# Design review: a minibinder for a bacterial peptidyl-prolyl cis-trans isomerase

Target isomerase: MANPAQFSATDVVLGTGTEAASGKTATVTYTGWLYSDTATDHKGTQFDAGTFTFTLGQNQVIAGFEQGVLGMKVGGKRTLLIPSSMGYGATANGAIPANSGLVFDVALTAVQ

Starting binder, 68 residues: MPKLTEEEKEMIEAFDGPPSNEFLFAFVEGKITVEEFDKVMPENPSELKKEQIENLKKLREKYLKELQ

The predicted pose of the binder on its target:
Amino acid sequence: MANPAQFSATDVVLGTGTEAASGKTATVTYTGWLYSDTATDHKGTQFDAGTFTFTLGQNQVIAGFEQGVLGMKVGGKRTLLIPSSMGYGATANGAIPANSGLVFDVALTAVQ
Amino acid sequence: MPKLTEEEKEMIEAFDGPPSNEFLFAFVEGKITVEEFDKVMPENPSELKKEQIENLKKLREKYLKELQ
């Protein structure tokens, strides 16, 4: 399965609001794709999209997602490239094959 | 400790999205409250995702009954 060489979080829009720090509750809007070696933006098949809330530092989300949201400020947007070791690893998860890299676009809308 | 079948583990792992498998298994096993779980679930889930959420809650109820 295709994987990025390493984790990356790229700021597409810098936020100006509250920082998503460990222990804070973050609300995000996201879209997730399988990582693609052949797509220019590495966005393969979309597997999910939505809006949800989670607490940073409590393993509520996969490691790459949490690392990608840490340090964002409200109003910000990031694109995350997540190697499978920071995602679902060797376990197939629904539409996500084993050893798949992931791409997420994430917008941070609130921190509490 | 009750034992999840392979089919039941696959149902938990079929939940695609940012929530970790560790979090979802913890919920089913009663280590995470329904209130905490509901906060992490999508605000406007698709009909398929709603069904998956309800199935996880049913599996949790079964697991907790077997602990008694």
């Amino acid at each position: 399965m295709a994987n990025p060489a390493q984790f990356s979080a790229t700021d597409v829009v810098l936020g100006t609001g509250t920082e998503a720090a460990s222990g804070k509750t973050a609300t995000v809007t996201y879209t997730g794709w399988l990582y693609s070696d052949t797509a220019t933006d590495h966005k393969g098949t979309q597997f999910d999209a939505g809006t949800f809330t989670f607490t940073l530092g409590q393993n509520q989300v996969i490691a790459g997602f949490e690392q990608g949201v840490l340090g964002m400020k409200v109003g910000g947007k990031r694109t995350l490239l997540i190697p499978s070791s920071m995602g679902y690893g060797a376990t197939a998860n629904g539409a996500i094959p084993a050893n798949s890299g992931l791409v997420f676009d994430v917008a941070l809308t609130a921190v509490q | 400790m009750p034992k999840l079948t392979e089919e039941e583990k696959e149902m938990i792992e079929a939940f695609d999205g940012p929530p970790s498998n560790e979090f979802l298994f913890a919920f089913v096993e009663g280590k995470i409250t329904v209130e905490e779980f509901d906060k992490v679930m999508p605000e406007n889930p698709s009909e398929l995702k709603k069904e998956q959420i309800e199935n996880l809650k049913k599996l949790r109820e079964k697991y907790l009954k077997e602990l008694q």

The site centred on an aromatic pocket formed by target Tyr30, Phe52 and Phe65. Around it lay the target's strand residues Phe47 to Phe54 and its loops at Gln58 to Ile62 and Tyr88 to Ala95. The binder placed Pro18, in the loop between its first two helices, in this pocket, while Val40, Glu43 and Lys49 met the target strands.

Structures and effects on binding were both evaluated in silico, not measured. Each candidate was made from the parent sequence, meaning the best design up to that point. Below, residues belong to the binder unless identified as the target's.

## The central loop and the end of helix 1

The first candidate, Pro19→Gln, gave a predicted gain. Both residues made the same backbone hydrogen bond to target Tyr88, while Asp16 lost its packing against target Ile96 and Pro18 against target Val61. The contacts did not explain the gain, and Gln19 entered the parent sequence.

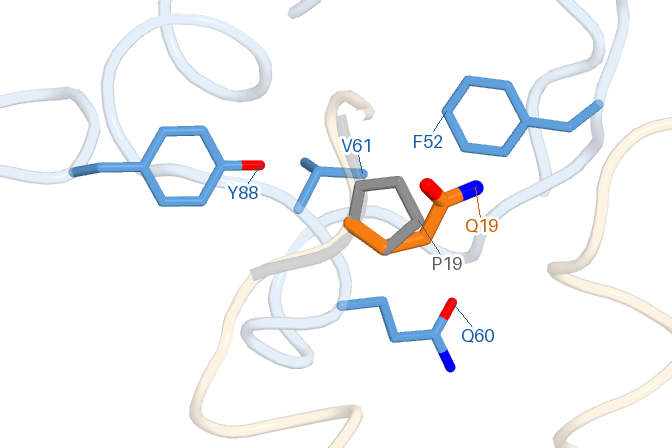
Pro19→Gln beside target Phe52, Gln60, Val61 and Tyr88, with the old side chain gray, the new one orange and target residues blue. In every panel, a dashed line is a polar contact in that particular model; the description keeps to bonds found in a majority of the models.

Ala14→Gly left predicted affinity essentially unchanged. This helix 1 position only grazed target Asn93 and Gly94 with either residue, suggesting that the methyl group contributed little. The parent sequence kept alanine.

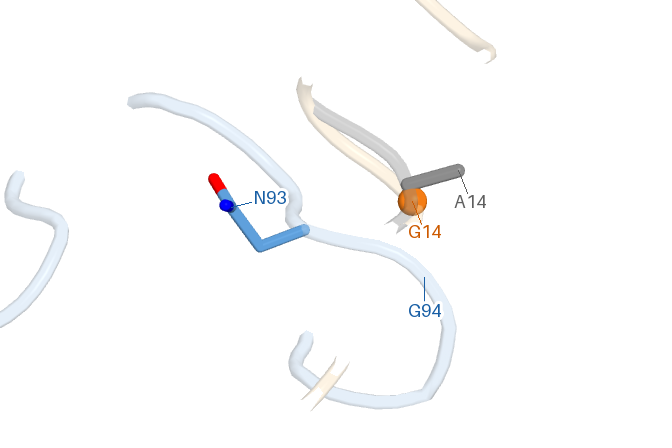
Ala14→Gly near target Asn93 and Gly94.

Asp16→Leu + Gln19→Leu was strongly disfavored by the calculation. Asp16 had rested against target Gly94 and Ala95, hydrogen bonding to the latter's backbone, whereas leucine lay against target Asp48. Leu19 kept the backbone bond to target Tyr88. New hydrogen bonds formed elsewhere, but Val40 lost its packing and Glu43 its backbone bond to target Thr51, so the pair may have unsettled the far side of the interface.

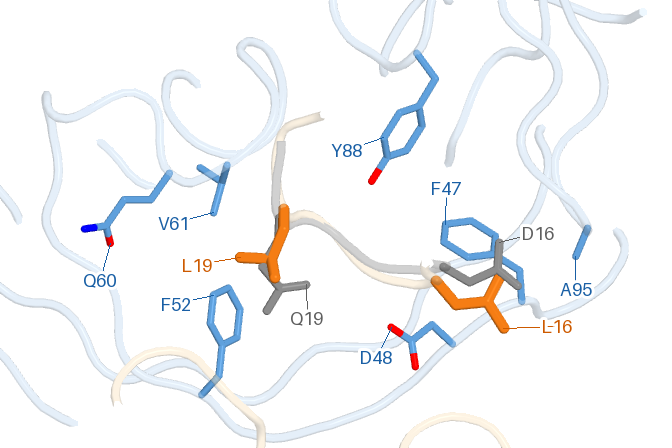
Asp16→Leu + Gln19→Leu among target Asp48, Phe52, Tyr88 and Ala95.

## The target's strands and aromatic pocket

A large predicted loss followed Gln19→Ile + Val40→Asn. Ile19 added packing against target Phe52, but in helix 3, Asn40 only brushed the surface where valine had packed against target Phe52 and Gln60. A polar amide plausibly suited that aromatic surface poorly, although either edit could have contributed.

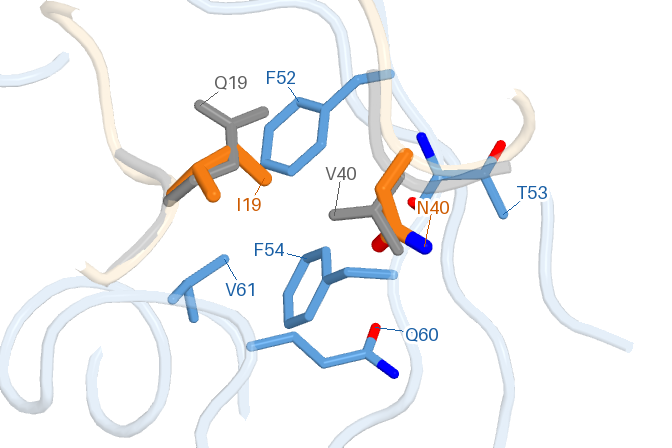
Gln19→Ile + Val40→Asn with target Phe52, Thr53, Phe54 and Gln60.

Phe23→Ile + Glu43→Asp was expected to reduce affinity. Ile23 still met target Gln60, and Asp43 kept the backbone bond to target Thr51 but no longer packed against it, consistent with its shorter reach. Val40 also shifted from target Phe52 and Gln60 to target Phe54. New contacts between Glu22 and target Asn59 apparently did not compensate.

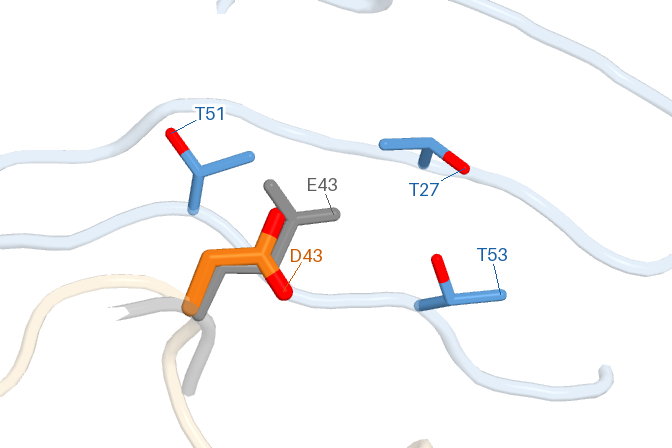
Glu43→Asp beside target Thr27, Thr51 and Thr53.

For Phe15→Tyr + Pro18→Lys, the predicted loss was large, and the binder could not be placed reliably. Phe15 had been peripheral, but Pro18 had nestled among target Tyr30, Phe52, Phe65 and Phe104, its backbone bonded to target Ile62. Putting a long, charged side chain where a compact ring filled a nonpolar pocket seemed the likelier cause, though it was not tested alone.

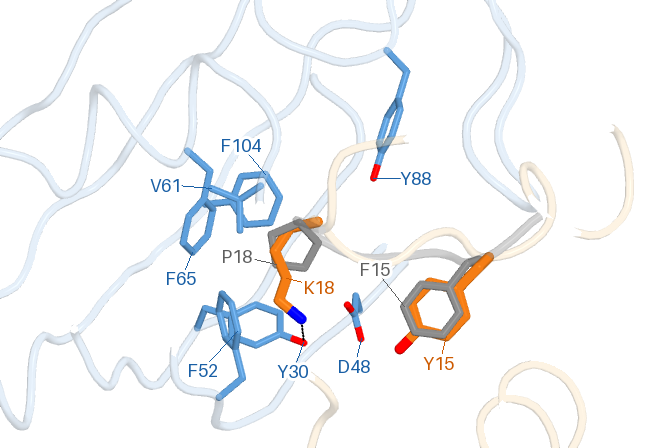
Phe15→Tyr + Pro18→Lys with target Tyr30, Phe52, Phe65 and Phe104.

## Helices 1 and 2 against the target's loops

Phe15→Gln + Asn21→Ser was heavily disfavored in the calculation. Gln15 gained a backbone hydrogen bond to target Asn93, but serine gave up both Asn21's bond to that residue and its packing against target Tyr88. Serine may have been too short to span the two. The salt bridge from Lys49 to target Asp48 also disappeared.

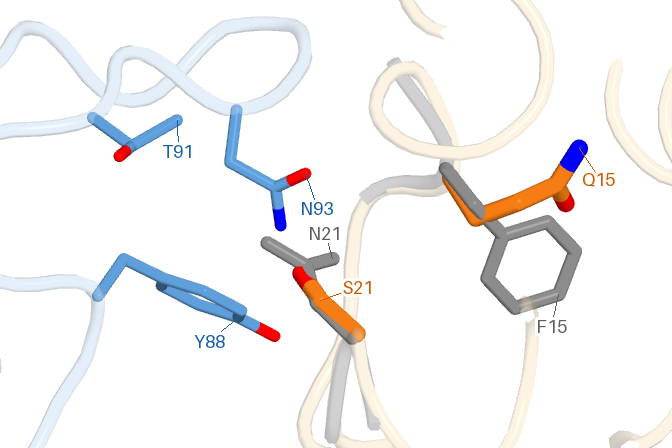
Phe15→Gln + Asn21→Ser near target Tyr88, Thr91 and Asn93.

Ala14→Gly + Glu22→Tyr was expected to enhance affinity. Glu22 had scarcely reached target Asn59, whereas tyrosine packed against it, as a flat ring can against an amide. Gly14 stayed marginal, and Glu13 lost its packing against target Thr91. Since the glycine edit alone had been neutral, tyrosine probably supplied the gain. Both edits were carried forward.

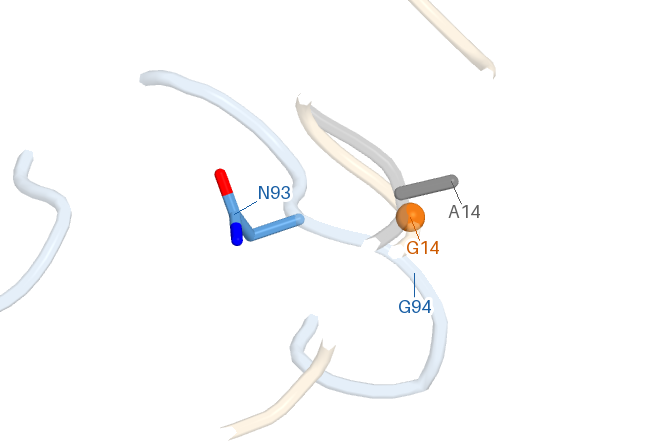
Ala14→Gly, one edit of the pair, beside target Asn93 and Gly94.

Ser20→Lys + Glu43→Phe brought a large predicted loss and no dependable binding arrangement. Ser20 had fitted closely against a target loop, bonding to the backbones of target Asn59 and Gln60 and touching target Val61 and Ile62. Lysine probably could not fit there, although the bulky ring introduced near target Thr51 may also have mattered.

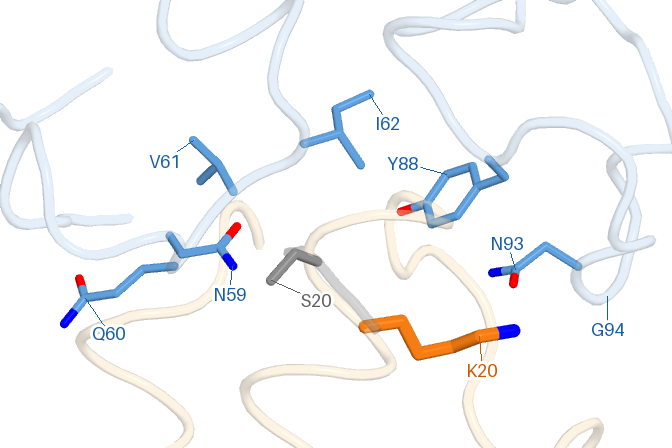
Ser20→Lys laid onto the parent sequence's pose, with target Asn59, Gln60, Val61 and Ile62.

Glu13→Asp + Phe23→Asp was expected to reduce affinity sharply, and the binder's placement became uncertain. Glu13 had bonded through its backbone to target Asn93 and Gly94, while Phe23 had leaned on target Gln60. Aspartate favors helices poorly and offers little packing surface, so either edit might have been costly.

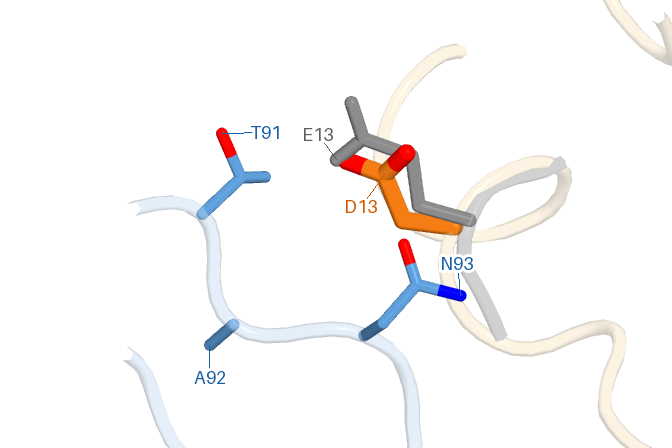
Glu13→Asp overlaid on the parent sequence's pose, near target Thr91, Ala92 and Asn93.

Phe23→Tyr alone produced a predicted loss. Both rings lay against target Gln60, and the contacts gave no reason why the added hydroxyl was unwelcome.

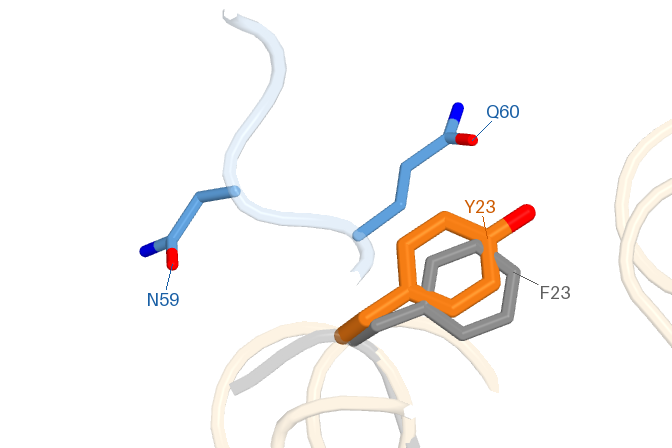
Phe23→Tyr beside target Asn59 and Gln60.

Asn21→Gln + Tyr22→Met was disfavored by the calculation. Gln21 preserved the contacts with target Tyr88 and Asn93, Met22 still packed against target Asn59, and Phe15 gained a backbone bond to target Asn93. These contacts left the loss unexplained, though the more flexible side chains might have cost more to immobilize.

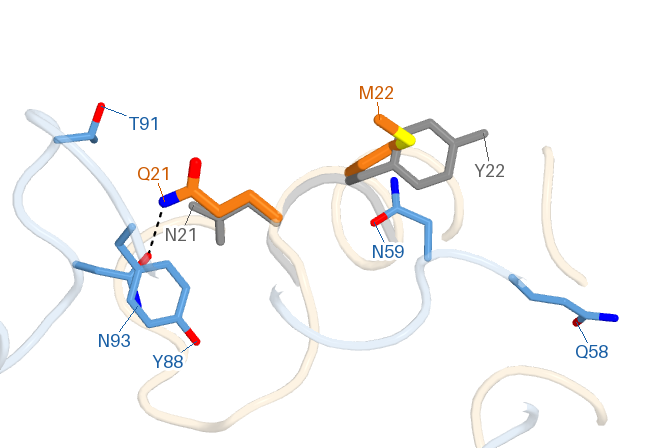
Asn21→Gln + Tyr22→Met with target Asn59, Tyr88 and Asn93.

With Gly14→Ser, computed affinity stayed about level. Serine made only glancing contact with target Asn93 and Gly94, much as alanine had, so these small residues appeared interchangeable here. Gly14 remained in the parent sequence.

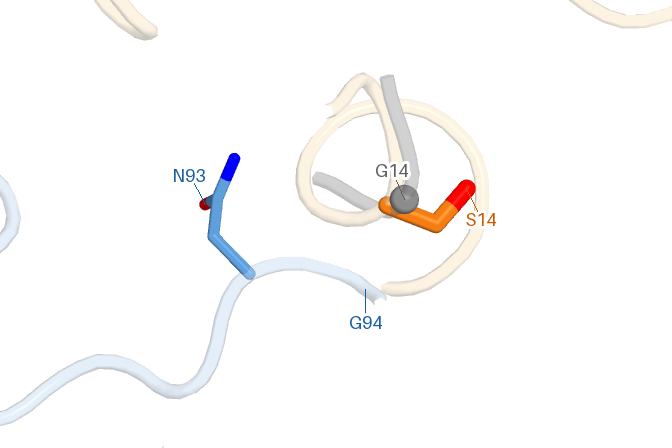
Gly14→Ser near target Asn93 and Gly94.

## The central loop and the pocket rim

Gln19→Arg + Tyr22→Met resulted in a predicted loss. Arginine exchanged glutamine's packing against target Phe52 for a hydrogen bond to target Tyr30 and a salt bridge to target Asp48. These may not have repaid the cost of removing water from a charge. However, Met22, again against target Asn59, had appeared in another disfavored pair and could equally have been responsible.

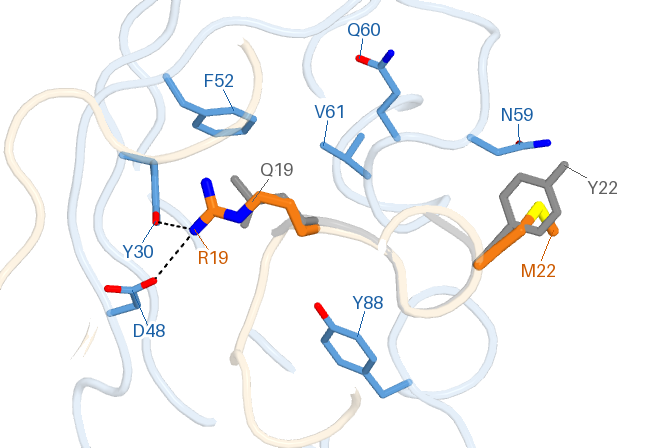
Gln19→Arg + Tyr22→Met among target Tyr30, Asp48, Phe52 and Asn59.

Gly17→Tyr was expected to reduce affinity greatly, and no trustworthy complex emerged. Glycine had sat directly before Pro18, its backbone bonded to target Tyr88. A large ring probably either crowded the pocket entrance or prevented a backbone turn that glycine adopts easily.

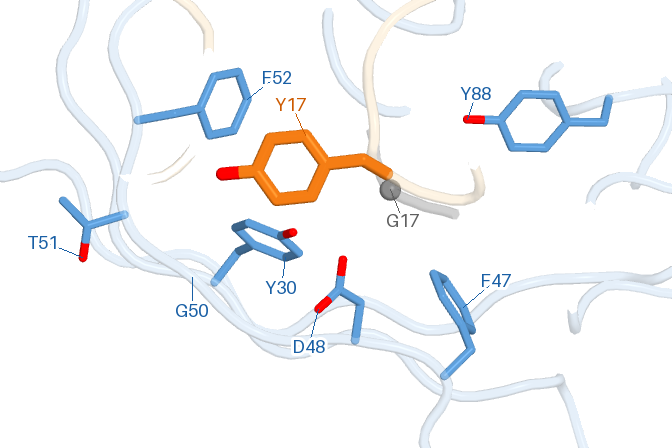
Gly17→Tyr with target Tyr30, Phe47, Asp48, Phe52 and Tyr88.

The candidate Phe15→Ile + Glu43→Gln showed a steep predicted loss, with its position on the target unresolved. Phe15 had hardly met target Asn93, and Glu43 had held target Thr51 through packing and a backbone bond that glutamine could in principle retain. The old contacts therefore offered little explanation, though an effect on the binder's own shape was possible.

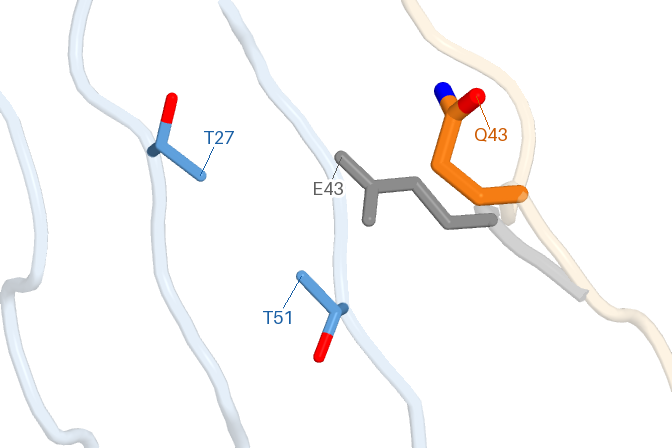
Glu43→Gln superimposed on the parent sequence's pose, beside target Thr27 and Thr51.

Met1→Ser + Asp16→Ile was favored by the calculation, and both edits joined the parent sequence. Position 1 had no persistent target contact in either form. Position 16 left target Gly94 and Ala95 to pack against target Phe47 and Asp48, while Glu13 regained target Thr91 and Asn21 lost its bond to target Asn93. Nonpolar contact with target Phe47, which the earlier Leu16 had not packed against, was a plausible source of the gain, but neither edit was isolated.

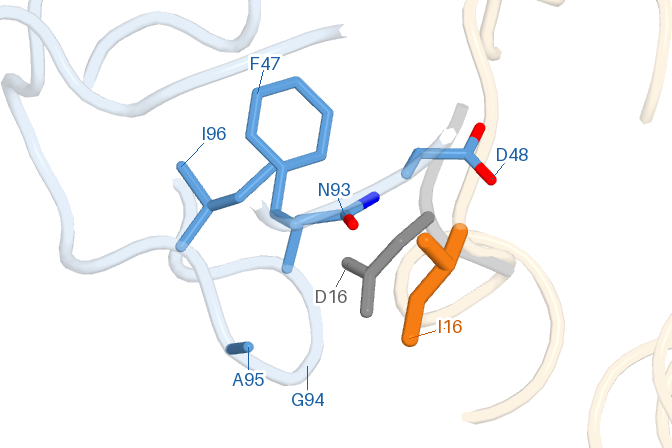
Asp16→Ile with target Phe47, Asp48, Gly94 and Ala95.

Gln19→Ile, now on its own, gave a predicted loss. In this parent sequence glutamine only skimmed the target, whereas isoleucine packed against target Phe52 and made a backbone bond to target Tyr88. Asn21 recovered its bond to target Asn93, but Val40 lost target Phe52 and Glu13 lost target Thr91. The closer local fit may have come at the expense of packing elsewhere.

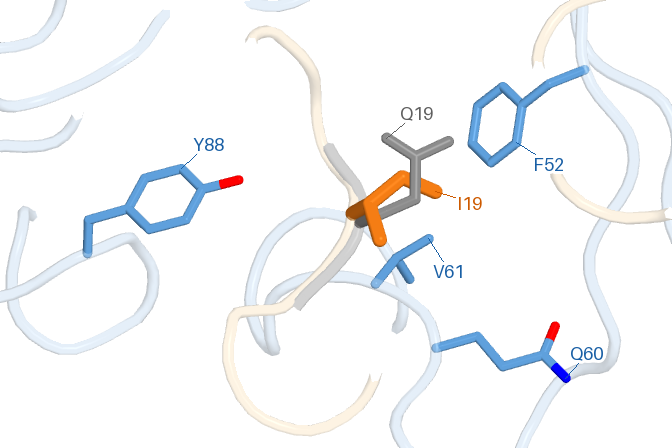
Gln19→Ile near target Phe52, Gln60, Val61 and Tyr88.

Ser20→Ala was strongly disfavored by the calculation, and the binder adopted a different pose. The bonds to the backbones of target Asn59 and Gln60 vanished along with the packing against target Val61, leaving alanine in faint contact with target Phe52. Since the edit removed only a hydroxyl, that group probably held the loop in register.

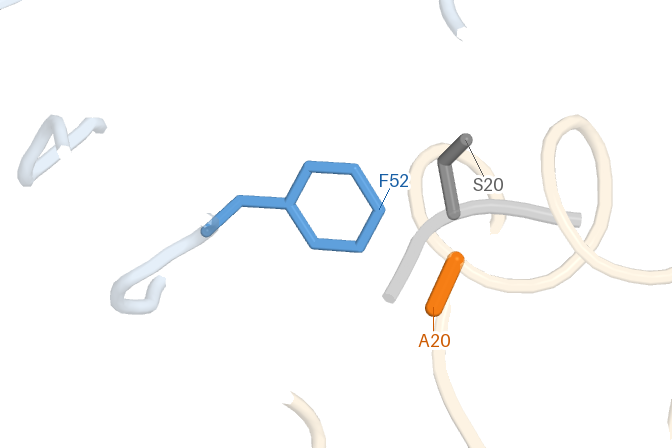
Ser20→Ala near target Phe52, with the old binder laid onto the new pose.

## The interface as a whole

The best design combined Met1→Ser + Ala14→Gly + Asp16→Ile + Pro19→Gln + Glu22→Tyr. It showed a large predicted gain over the start, and its interface was modelled with confidence.

Final binder: SPKLTEEEKEMIEGFIGPQSNYFLFAFVEGKITVEEFDKVMPENPSELKKEQIENLKKLREKYLKELQ

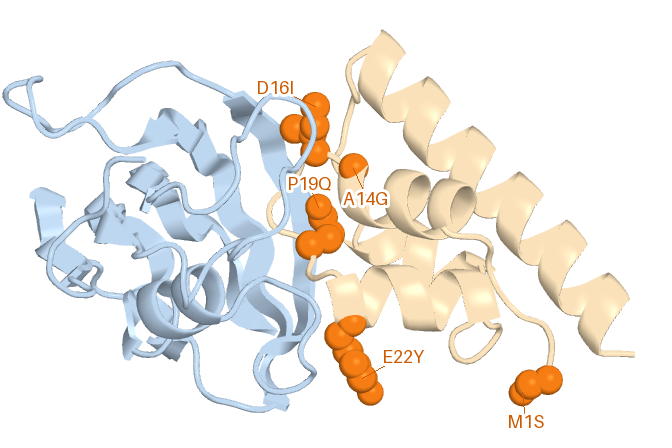
The final complex, with the target pale blue, the binder pale orange and side chains that differ from the start as orange spheres.

The predictions favored a central loop with glycine at 17 bonding to target Tyr88, proline at 18 filling the aromatic pocket, and serine at 20 bonding to the backbones of target Asn59 and Gln60. Single edits supported Gly17 and Ser20, while the case for Pro18 rested on its contacts and a paired edit.

Around that core, the calculation preferred glutamine to proline or isoleucine at 19, and phenylalanine to tyrosine at 23, against target Gln60. Paired edits pointed, less directly, to isoleucine at 16 against target Phe47, asparagine at 21, tyrosine at 22 against target Asn59, and nonpolar valine at 40 against target Phe52. At the edges, Glu13 met target Thr91 and Asn93, Glu43 lay along target Thr51, and Lys49 paired with target Asp48. Position 14 accepted any of the small residues tried.

The predictions argued most clearly against bulk at 17 and loss of the hydroxyl at 20. Candidates that put a charge at 18, 20 or 23, or replaced Glu43, were also disfavored, although always with a second edit present. Added contacts alone did not reliably bring a predicted gain, particularly when Val40 lost its hold on target Phe52.